# Antibody variants against UPF0045 protein ECM15

Target, UPF0045 protein ECM15 from Eremothecium gossypii: MSKLHTLVDICMVPLGTSSPSVSDYVTKIEKRIRESHLKSTMHSFGTTIEGPWDEVMSLIGQLHEYSHELGYVRIHTEMRLGTRTDKQQTAQDKVDVVEKKLSDY

Starting antibody Fv, with each chain numbered sequentially: VH: QVQLVQSGAEVKKPGASVKVSCKASGYTFTRYYIHWVRQAPGQGLEWMGYIIPGSGTAKYAQNFQDRVTMTRDTSISTAYMELSRLRSDDTAVYYCARPLDWVIPRDFAYWGQGTTVTVSS VL: DIVMSQSPSSLSASVGDRVTITCKSSQSLYYYSSNKNALAWYQQKPGKSPKLLIYWADKLESGVPDRFSGSGSGTDFTLTISSLQPEDFATYYCQQNHYEITFGQGTKLEIK

The predicted pose of the binder on its target:
Amino acid sequence: MSKLHTLVDICMVPLGTSSPSVSDYVTKIEKRIRESHLKSTMHSFGTTIEGPWDEVMSLIGQLHEYSHELGYVRIHTEMRLGTRTDKQQTAQDKVDVVEKKLSDY
Amino acid sequence: QVQLVQSGAEVKKPGASVKVSCKASGYTFTRYYIHWVRQAPGQGLEWMGYIIPGSGTAKYAQNFQDRVTMTRDTSISTAYMELSRLRSDDTAVYYCARPLDWVIPRDFAYWGQGTTVTVSS
Amino acid sequence: DIVMSQSPSSLSASVGDRVTITCKSSQSLYYYSSNKNALAWYQQKPGKSPKLLIYWADKLESGVPDRFSGSGSGTDFTLTISSLQPEDFATYYCQQNHYEITFGQGTKLEIK
């Protein structure tokens, strides 16, 4: 059993289309990521996903299968992955607390 | 229709092992985690771990880490949980469970019927 | 591990009553990044497997009667049955689905 705490920044892009539907694709992918129990943050160049290695990698594989079910035949994915062995859950919880305090203003 | 059908009841002596099977049907077996949860008589629910059938990777609850093995056979859409070095307090109903959605891997919408394991001397 | 505490341990009520069951977690289950609470409610009748009622704290599972509802955020959660029916006799469990899943100890609901 892997004990790796994983942070990945991922950008999934369908190939072979110049259609405006790329924004629709990105929206569908982000929606599925947010429906997972893994912590995620969308930003201007992709989405950061955080959690156990096996769950993160399983989700990414499932997103590729989902992409093909949507009718996209080729998917290019860029990822930057980091792992650590000293992370506790509280680091992201502290960021969430700050964001709540900001939203209350 | 999603179904999880488990193997039948088992009676075991202390120190033995038990292997419970969970045959899945009605969905793509490799797309969803399979969790194992047990319930001792008159007690609540206790999570034991999960297996990711696509990769075969398993994660175990800390209390079971040294005694449980979770495996699967994708050719027959079946998951297995084996608990070794059985004690009398392992007497329980053992359930397999599947998540609601492949993105929601921890909310159990589908359950097997349960397998009663009795450990007695 | 996140400890889940349910209250009450048991209760008796009459058909038609409004019933509330509470569940408290030792840590917040709220994620600002996803705006979700990682909590589920299950119903279990004697001799049967558990049945999922509520997920993400307040989402009603398909086929569950709308007299059931979930509410709460952070550490404090409530399952409500708005008008108790005879078939609602059961034990109810909350579950946090954080890193290592834990269940509340259960609340046994008896119909008078």
């Amino acid at each position: 059993m892997s004990k790796l705490h994983t942070l990945v920044d991922i950008c999934m892009v369908p190939l072979g289309t110049s259609s405006p539907s790329v924004s629709d694709y990105v929206t569908k992918i982000e929606k599925r990521i947010r429906e997972s129990h893994l912590k995620s943050t969308m930003h201007s160049f992709g989405t950061t996903i955080e959690g156990p290695w096996d769950e993160v990698m399983s989700l990414i594989g499932q997103l590729h299968e989902y992409s093909h079910e949507l009718g996209y035949v080729r998917i290019h994915t860029e990822m930057r992955l980091g792992t650590r062995t000293d992370k506790q859950q509280t680091a992201q919880d502290k960021v969430d607390v700050v964001e709540k305090k900001l939203s209350d203003y | 229709q999603v179904q999880l059908v488990q193997s039948g009841a088992e009676v075991k002596k202390p120190g033995a092992s038990v292997k419970v099977s969970c045959k899945a049907s009605g969905y793509t077996f490799t797309r969803y985690y399979i969790h194992w949860v047990r319930q001792a008589p008159g007690q609540g629910l206790e999570w034991m771990g999960y297996i990711i059938p696509g990769s075969g990777t398993a994660k175990y609850a800390q209390n079971f880490q040294d005694r449980v093995t979770m495996t699967r056979d994708t050719s027959i859409s079946t998951a297995y949980m084996e608990l070794s070095r059985l004690r009398s307090d392992d007497t329980a109903v053992y359930y397999c469970a599947r998540p609601l959605d492949w993105v929601i891997p921890r909310d159990f919408a589908y359950w097997g019927q349960g397998t009663t394991v009795t450990v007695s001397s | 591990d996140i400890v889940m505490s349910q209250s009450p341990s048991s209760l008796s009520a009459s058909v038609g009553d409004r019933v509330t069951i509470t569940c408290k977690s030792s840590q917040s289950l709220y994620y600002y990044s996803s705006n979700k609470n990682a909590l589920a409610w299950y119903q279990q009748k004697p001799g049967k497997s558990p049945k999922l009622l509520i997920y993400w704290a307040d989402k009603l599972e398909s086929g569950v009667p709308d007299r059931f509802s979930g509410s709460g955020s952070g550490t404090d959660f409530t399952l409500t049955i708005s008008s108790l029916q005879p078939e609602d006799f059961a034990t109810y469990y909350c579950q946090q689905n954080h890193y290592e899943i834990t269940f509340g100890q259960g609340t046994k609901l008896e119909i008078k």

All structures and binding outcomes were computed rather than measured.

## Heavy-chain loops and the target helices

Heavy Ala58, a CDR-H2 residue with no steady target contact, was mutated to Val. The variant was predicted to be a far worse binder than its parent, the starting design, and was dropped. It could not be placed reliably on the target, and the contacts did not explain why.

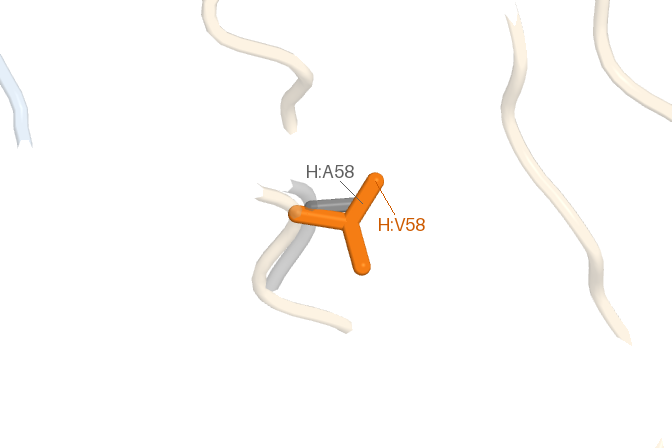
Heavy Ala58 to Val, with the parent overlaid on the new pose (old side chain gray, new orange); target residues, blue in close-ups, are too distant to appear. The close-ups each come from a single predicted structure, whose polar contacts are dashed; the text follows the consensus of the predictions, so the two can differ.

Heavy Asp101 to Thr replaced a CDR-H3 residue that formed a salt bridge with target Arg32 and lay near the like-charged Glu35. Compared with the parent, it produced far looser predicted binding and was discarded. No dependable pose emerged, suggesting that pairing with Arg32 outweighed any repulsion from Glu35.

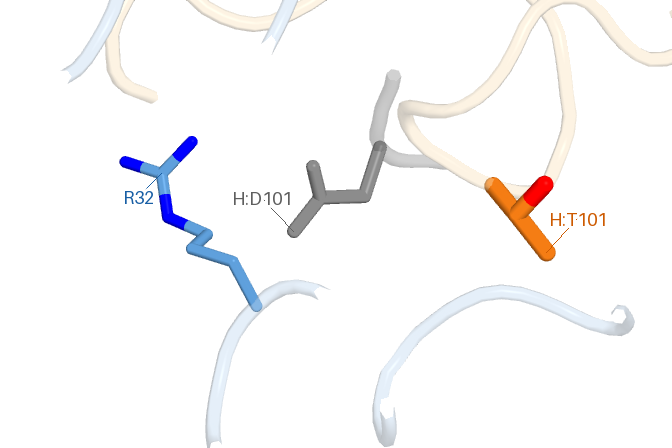
Heavy Asp101 to Thr, with target Arg32.

Heavy Pro53 to Val changed a CDR-H2 position without a consistent target partner. The mutation strengthened the predicted association and entered the parent. Val53 made no steady contact either, while heavy Arg31 lost its backbone hydrogen bond to target Gln62 and its salt bridge with Glu65. The benefit may have been indirect, since removing proline frees the backbone.

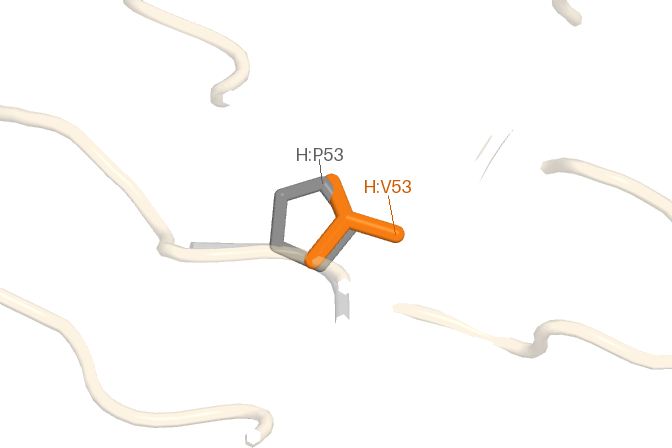
Heavy Pro53 to Val, with no target residue near enough to show.

The next variant combined heavy Arg31 to Lys, Ile34 to Met and Thr57 to Ala. Arg31 had contacted target Gln62, Glu65 and Glu69, Thr57 had rested against target Asp54, and Ile34 had no regular partner. The variant was a better predicted binder and became the parent. Lys31 kept the Glu69 salt bridge and hydrogen-bonded to Gln62 through its backbone, Ala57 still met Asp54, and heavy Tyr50 and Lys59 gained contact with target Met1. Smaller side chains may have eased the fit, but no mutation could be credited alone.

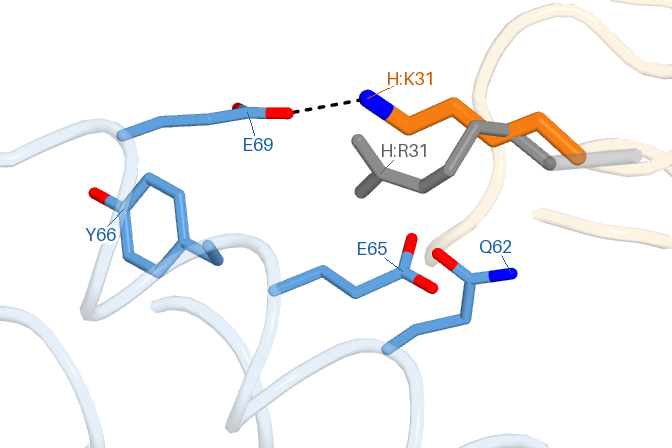
Heavy Arg31 to Lys, with target Gln62, Glu65, Tyr66 and Glu69.

## CDR-H3 and the surrounding loops

Heavy Lys59 to Leu was paired with heavy Trp102 to Ser. Lys59 had touched target Met1, and Trp102 had nestled among target Arg32, Gln62, Leu63 and Tyr66. The pair produced far looser modelled binding than the parent and was not kept. No convincing complex was obtained. Loss of the broad indole surface was a plausible cause, although Leu59 may have contributed.

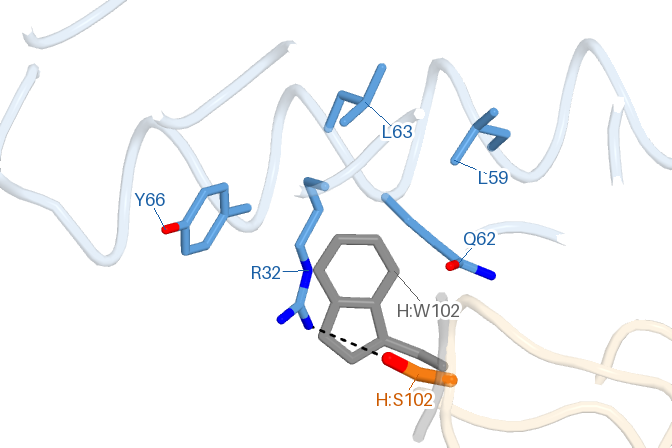
Heavy Trp102 to Ser, with target Arg32, Leu59, Gln62, Leu63 and Tyr66.

Heavy Val103 to Ala and Arg106 to Leu came next. Val103 had lain against target Arg32, Glu35 and Ser36, while Arg106 had touched target His37 and formed a salt bridge with Glu55. Relative to the parent, the mutations strengthened the computed association, and both were carried forward. In a shifted pose, Ala103 met Arg32 and formed a backbone-to-backbone hydrogen bond with Ser36, Leu106 stayed against His37, and light Lys36 hydrogen-bonded to the target Arg34 backbone. This reseating apparently more than offset the lost salt bridge.

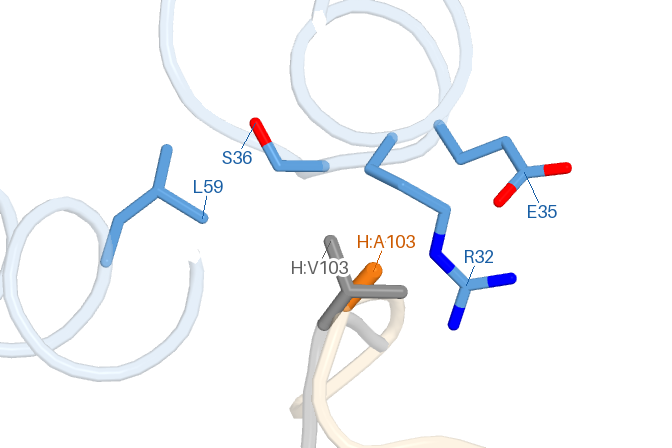
Heavy Val103 to Ala, with target Arg32, Glu35, Ser36 and Leu59.

Heavy Ile104, which contacted target Glu35, was mutated to Leu, and heavy Leu106, against target His37, was returned to Arg. The variant was predicted to be a worse binder, so the parent stood. Leu104 kept the Glu35 contact, and Arg106 regained the target Glu55 salt bridge and hydrogen-bonded to His37. However, heavy Ile52 left Glu55 and light Lys36 lost its hydrogen bond, so the new polar pairings may have come at the expense of overall fit.

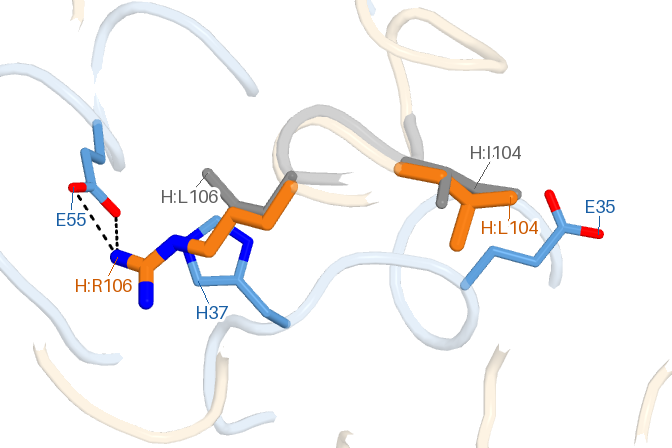
Heavy Leu106 to Arg and Ile104 to Leu, with target Glu35, His37 and Glu55.

Heavy Asp101 to Glu and light Tyr31 to Thr altered the partners of target Arg32 and Gln92, respectively. Together they produced far looser predicted binding than the parent and were dropped. The pose moved, and neither new residue held a steady contact. Glu kept the charge but not the salt bridge, suggesting that length mattered, though the loss of the light-chain ring could also have been responsible.

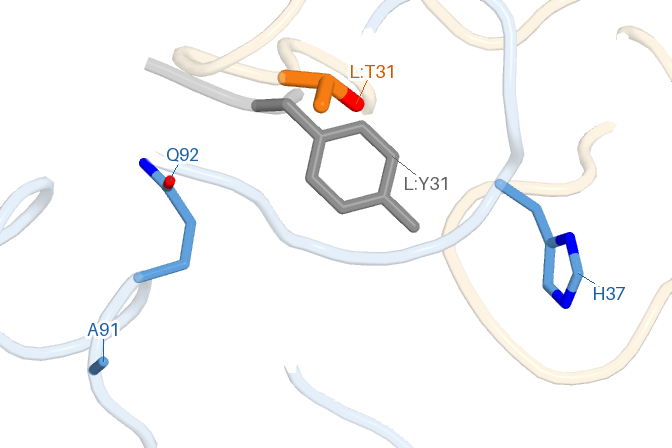
Light Tyr31 to Thr, with target His37, Ala91 and Gln92.

Heavy Lys59 to Ile, heavy Ala103 to His and light Tyr32 to Asp were tested together. On the target, Lys59 had touched Met1, Ala103 had engaged Arg32 and Ser36, and Tyr32 had covered Asp96, Glu99 and Lys100. The mutations greatly weakened the modelled association and were discarded. Ile59 added target Lys3 and His103 hydrogen-bonded to target Glu35, but Asp32 only grazed Lys100. Replacing a ring with a carboxylate beside acidic residues was a likely liability.

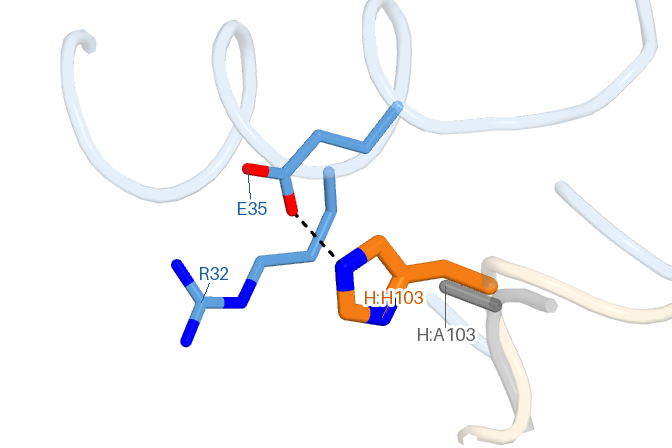
Heavy Ala103 to His, with target Arg32 and Glu35.

Heavy Trp102 to Tyr changed only the ring lying against target Arg32, Gln62, Leu63 and Tyr66. The variant was a far worse predicted binder than the parent and was set aside. Its placement was uncertain, suggesting that a smaller, more polar aromatic could not replace the indole.

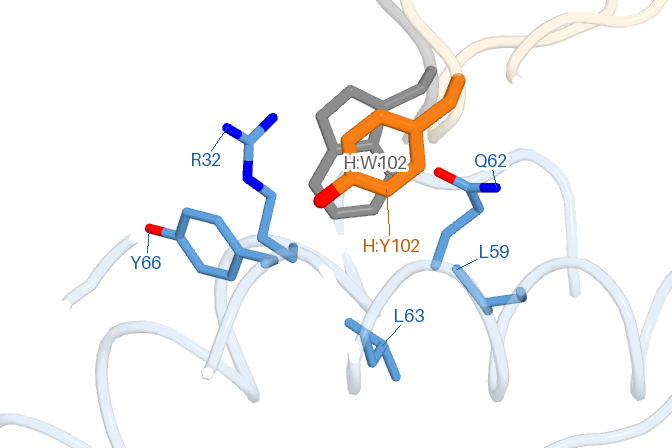
Heavy Trp102 to Tyr, with target Arg32, Leu59, Gln62, Leu63 and Tyr66.

Heavy Ala103, the partner of target Arg32 and Ser36, was returned to Val, while light His98, which had no stable contact, became Asp. The pair produced roughly equivalent predicted binding, and the parent was retained. Val103 touched target Arg32, Glu35 and Ser36 without the backbone hydrogen bond, and Asp98 hydrogen-bonded to target Thr90. Gains and losses may have cancelled.

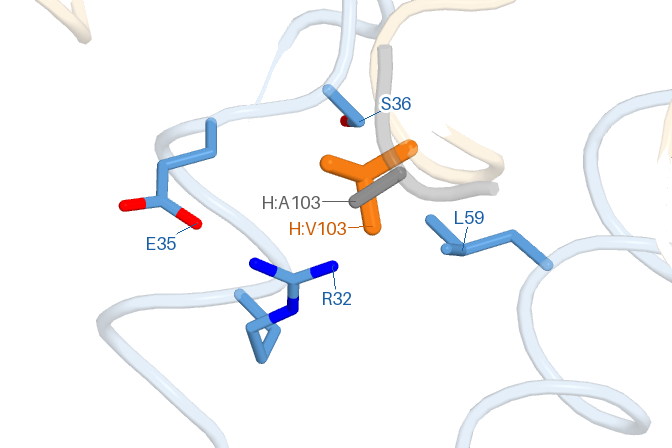
Heavy Ala103 to Val, with target Arg32, Glu35, Ser36 and Leu59.

## CDR-L1 and the heavy-chain contacts

Heavy Ala103 to Lys accompanied light Lys36 to Trp. The old residues had hydrogen-bonded to the target backbone at Ser36 and Arg34, respectively. Relative to the parent, the pair sharply weakened the predicted association and was not kept. No reliable pose was found. Added bulk at either site, or positive charge beside target Arg32, could have been responsible.

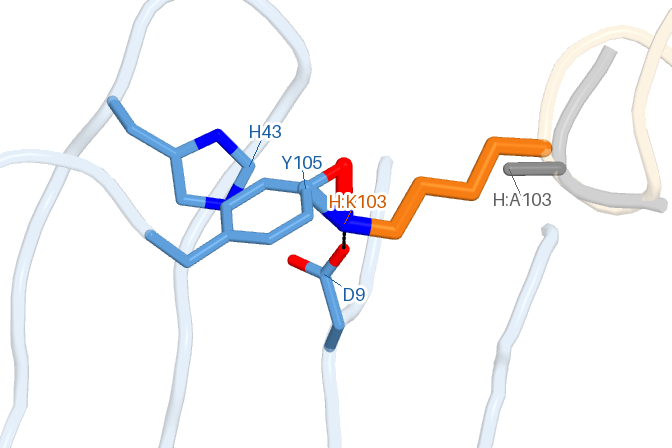
Heavy Ala103 to Lys, with the parent overlaid on the new pose and target Asp9, His43 and Tyr105 shown.

Light Asn35 to Lys and Lys36 to Arg changed adjacent CDR-L1 residues, of which only Lys36 had a steady contact, with the target Arg34 backbone. The variant was predicted to be a slightly better binder and became the parent. Lys35 found no regular partner and Arg36 merely brushed Arg34, so the contacts left the small gain unexplained.

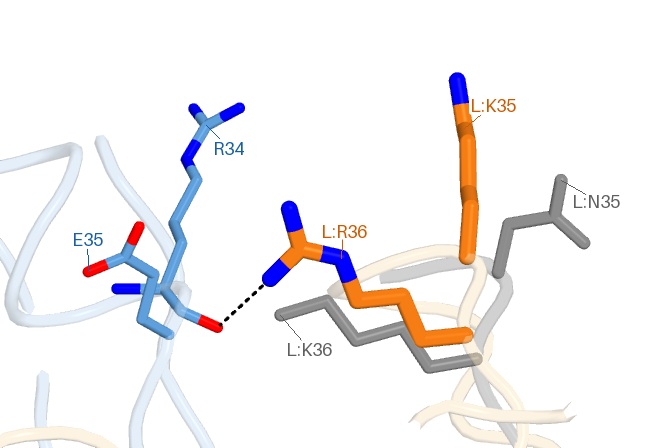
Light Lys36 to Arg and Asn35 to Lys, with target Arg34 and Glu35.

Heavy Ile104 to Asn replaced a hydrophobic side chain resting on target Glu35. It produced about the same computed binding as the parent and was not adopted. Asn104 scarcely reached Glu35, and heavy Ala103 lost its hydrogen bond to target Ser36, while heavy Ala58 gained a backbone hydrogen bond with target Met1. The contact at position 104 appeared to be replaceable.

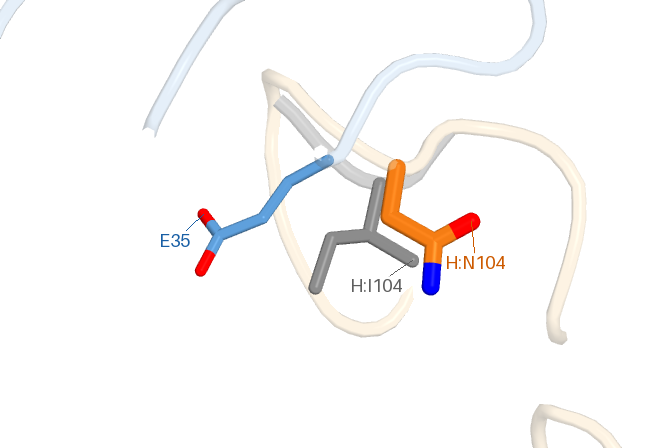
Heavy Ile104 to Asn, with target Glu35.

Heavy Lys31 to Glu was combined with light Arg36 to Tyr. Lys31 had engaged target Gln62 and Glu69, whereas Arg36 had only skimmed target Arg34. The mutations greatly weakened the expected association and were dropped. The complex could not be modelled with confidence. Reversing the charge opposite Glu69 probably introduced repulsion, although the effect of Tyr36 was not separated.

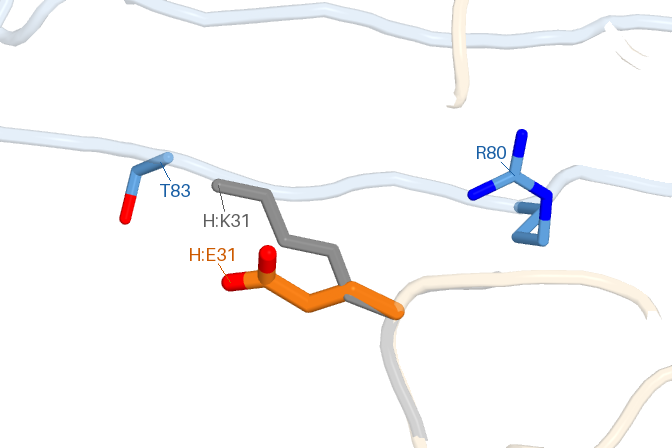
Heavy Lys31 to Glu, with the parent overlaid on the new pose and target Arg80 and Thr83 shown.

Heavy Trp102, still seated against target Arg32, Gln62, Leu63 and Tyr66, was mutated to Gln. The variant was a far worse predicted binder than the parent and was discarded. As with Ser and Tyr, no trustworthy pose resulted, consistent with this patch needing the large, flat surface of tryptophan.

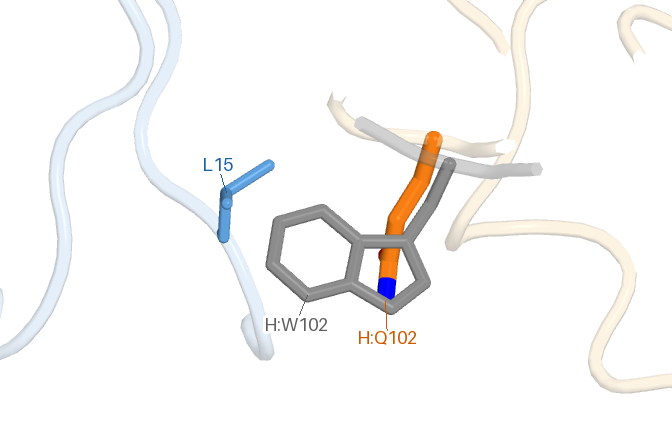
Heavy Trp102 to Gln, with the parent overlaid on the new pose and target Leu15 shown.

Heavy Ile104 to Asn was tested with light Ser34 to Asn and light Asn97 to Ser. Ile104 had contacted target Glu35, Ser34 had grazed target Arg34, and Asn97 had no steady partner. The combination produced far looser predicted binding than the parent and was not kept. Asn104 and Ser97 hydrogen-bonded to target His37 and Asn34 to the Arg34 backbone, but CDR-H2 lost some packing against target Met1 and Glu55. Because Asn104 alone had been tolerated, the light-chain mutations, or their interplay with it, probably caused the decline.

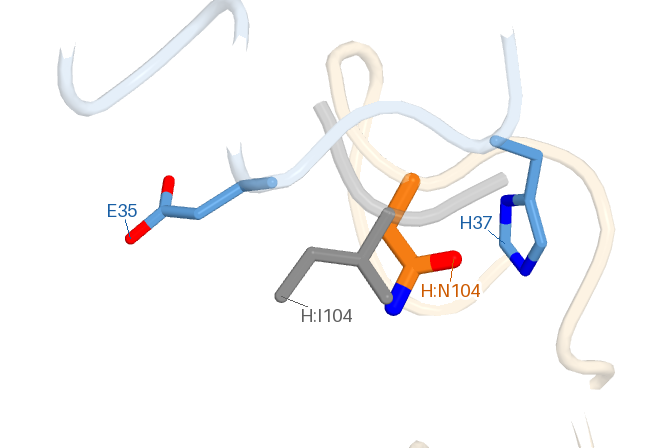
Heavy Ile104 to Asn, with target Glu35 and His37.

## The whole interface

The best design carried heavy Arg31 to Lys, Ile34 to Met, Pro53 to Val, Thr57 to Ala, Val103 to Ala and Arg106 to Leu, plus light Asn35 to Lys and Lys36 to Arg. It was predicted to bind far better than the starting design, with a confidently modelled interface.

Final sequence: VH: QVQLVQSGAEVKKPGASVKVSCKASGYTFTKYYMHWVRQAPGQGLEWMGYIIVGSGAAKYAQNFQDRVTMTRDTSISTAYMELSRLRSDDTAVYYCARPLDWAIPLDFAYWGQGTTVTVSS VL: DIVMSQSPSSLSASVGDRVTITCKSSQSLYYYSSKRNALAWYQQKPGKSPKLLIYWADKLESGVPDRFSGSGSGTDFTLTISSLQPEDFATYYCQQNHYEITFGQGTKLEIK

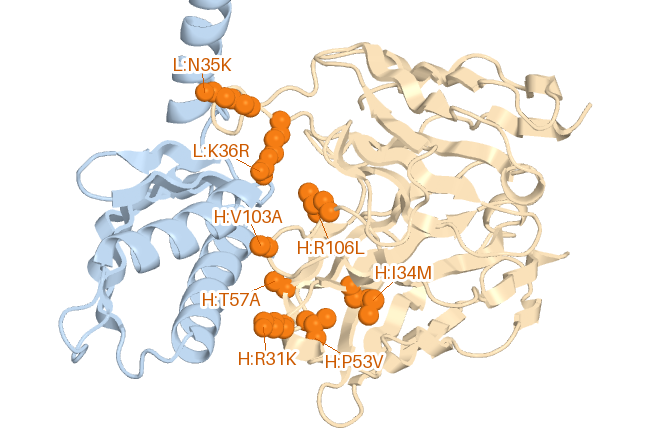
The final complex, with the target pale blue, the binder pale orange and mutated side chains as orange spheres.

The predictions favored a binder anchored by heavy Trp102, against target Arg32, Gln62, Leu63 and Tyr66, and by the short carboxylate of heavy Asp101, paired with Arg32. Evidence from combined mutations also favored a small residue at heavy 103, Leu at heavy 106 against target His37, a positive charge at heavy 31 opposite target Glu69, and an aromatic ring at light 32 over target Asp96, Glu99 and Lys100. Heavy Tyr50, Ile52, Ala57 and Lys59 supplied a flanking surface against target Met1, Asp54, Glu55 and Ser58, while heavy 104 accepted either Ile or Asn.

The predictions disfavored replacing either anchor and, less certainly, placing acids at heavy 31 or light 32, large residues at heavy 103, or aromatics at light 36. Val at heavy 58 was also disfavored, and extra hydrogen bonds or salt bridges did not ensure better predicted binding when existing packing was lost.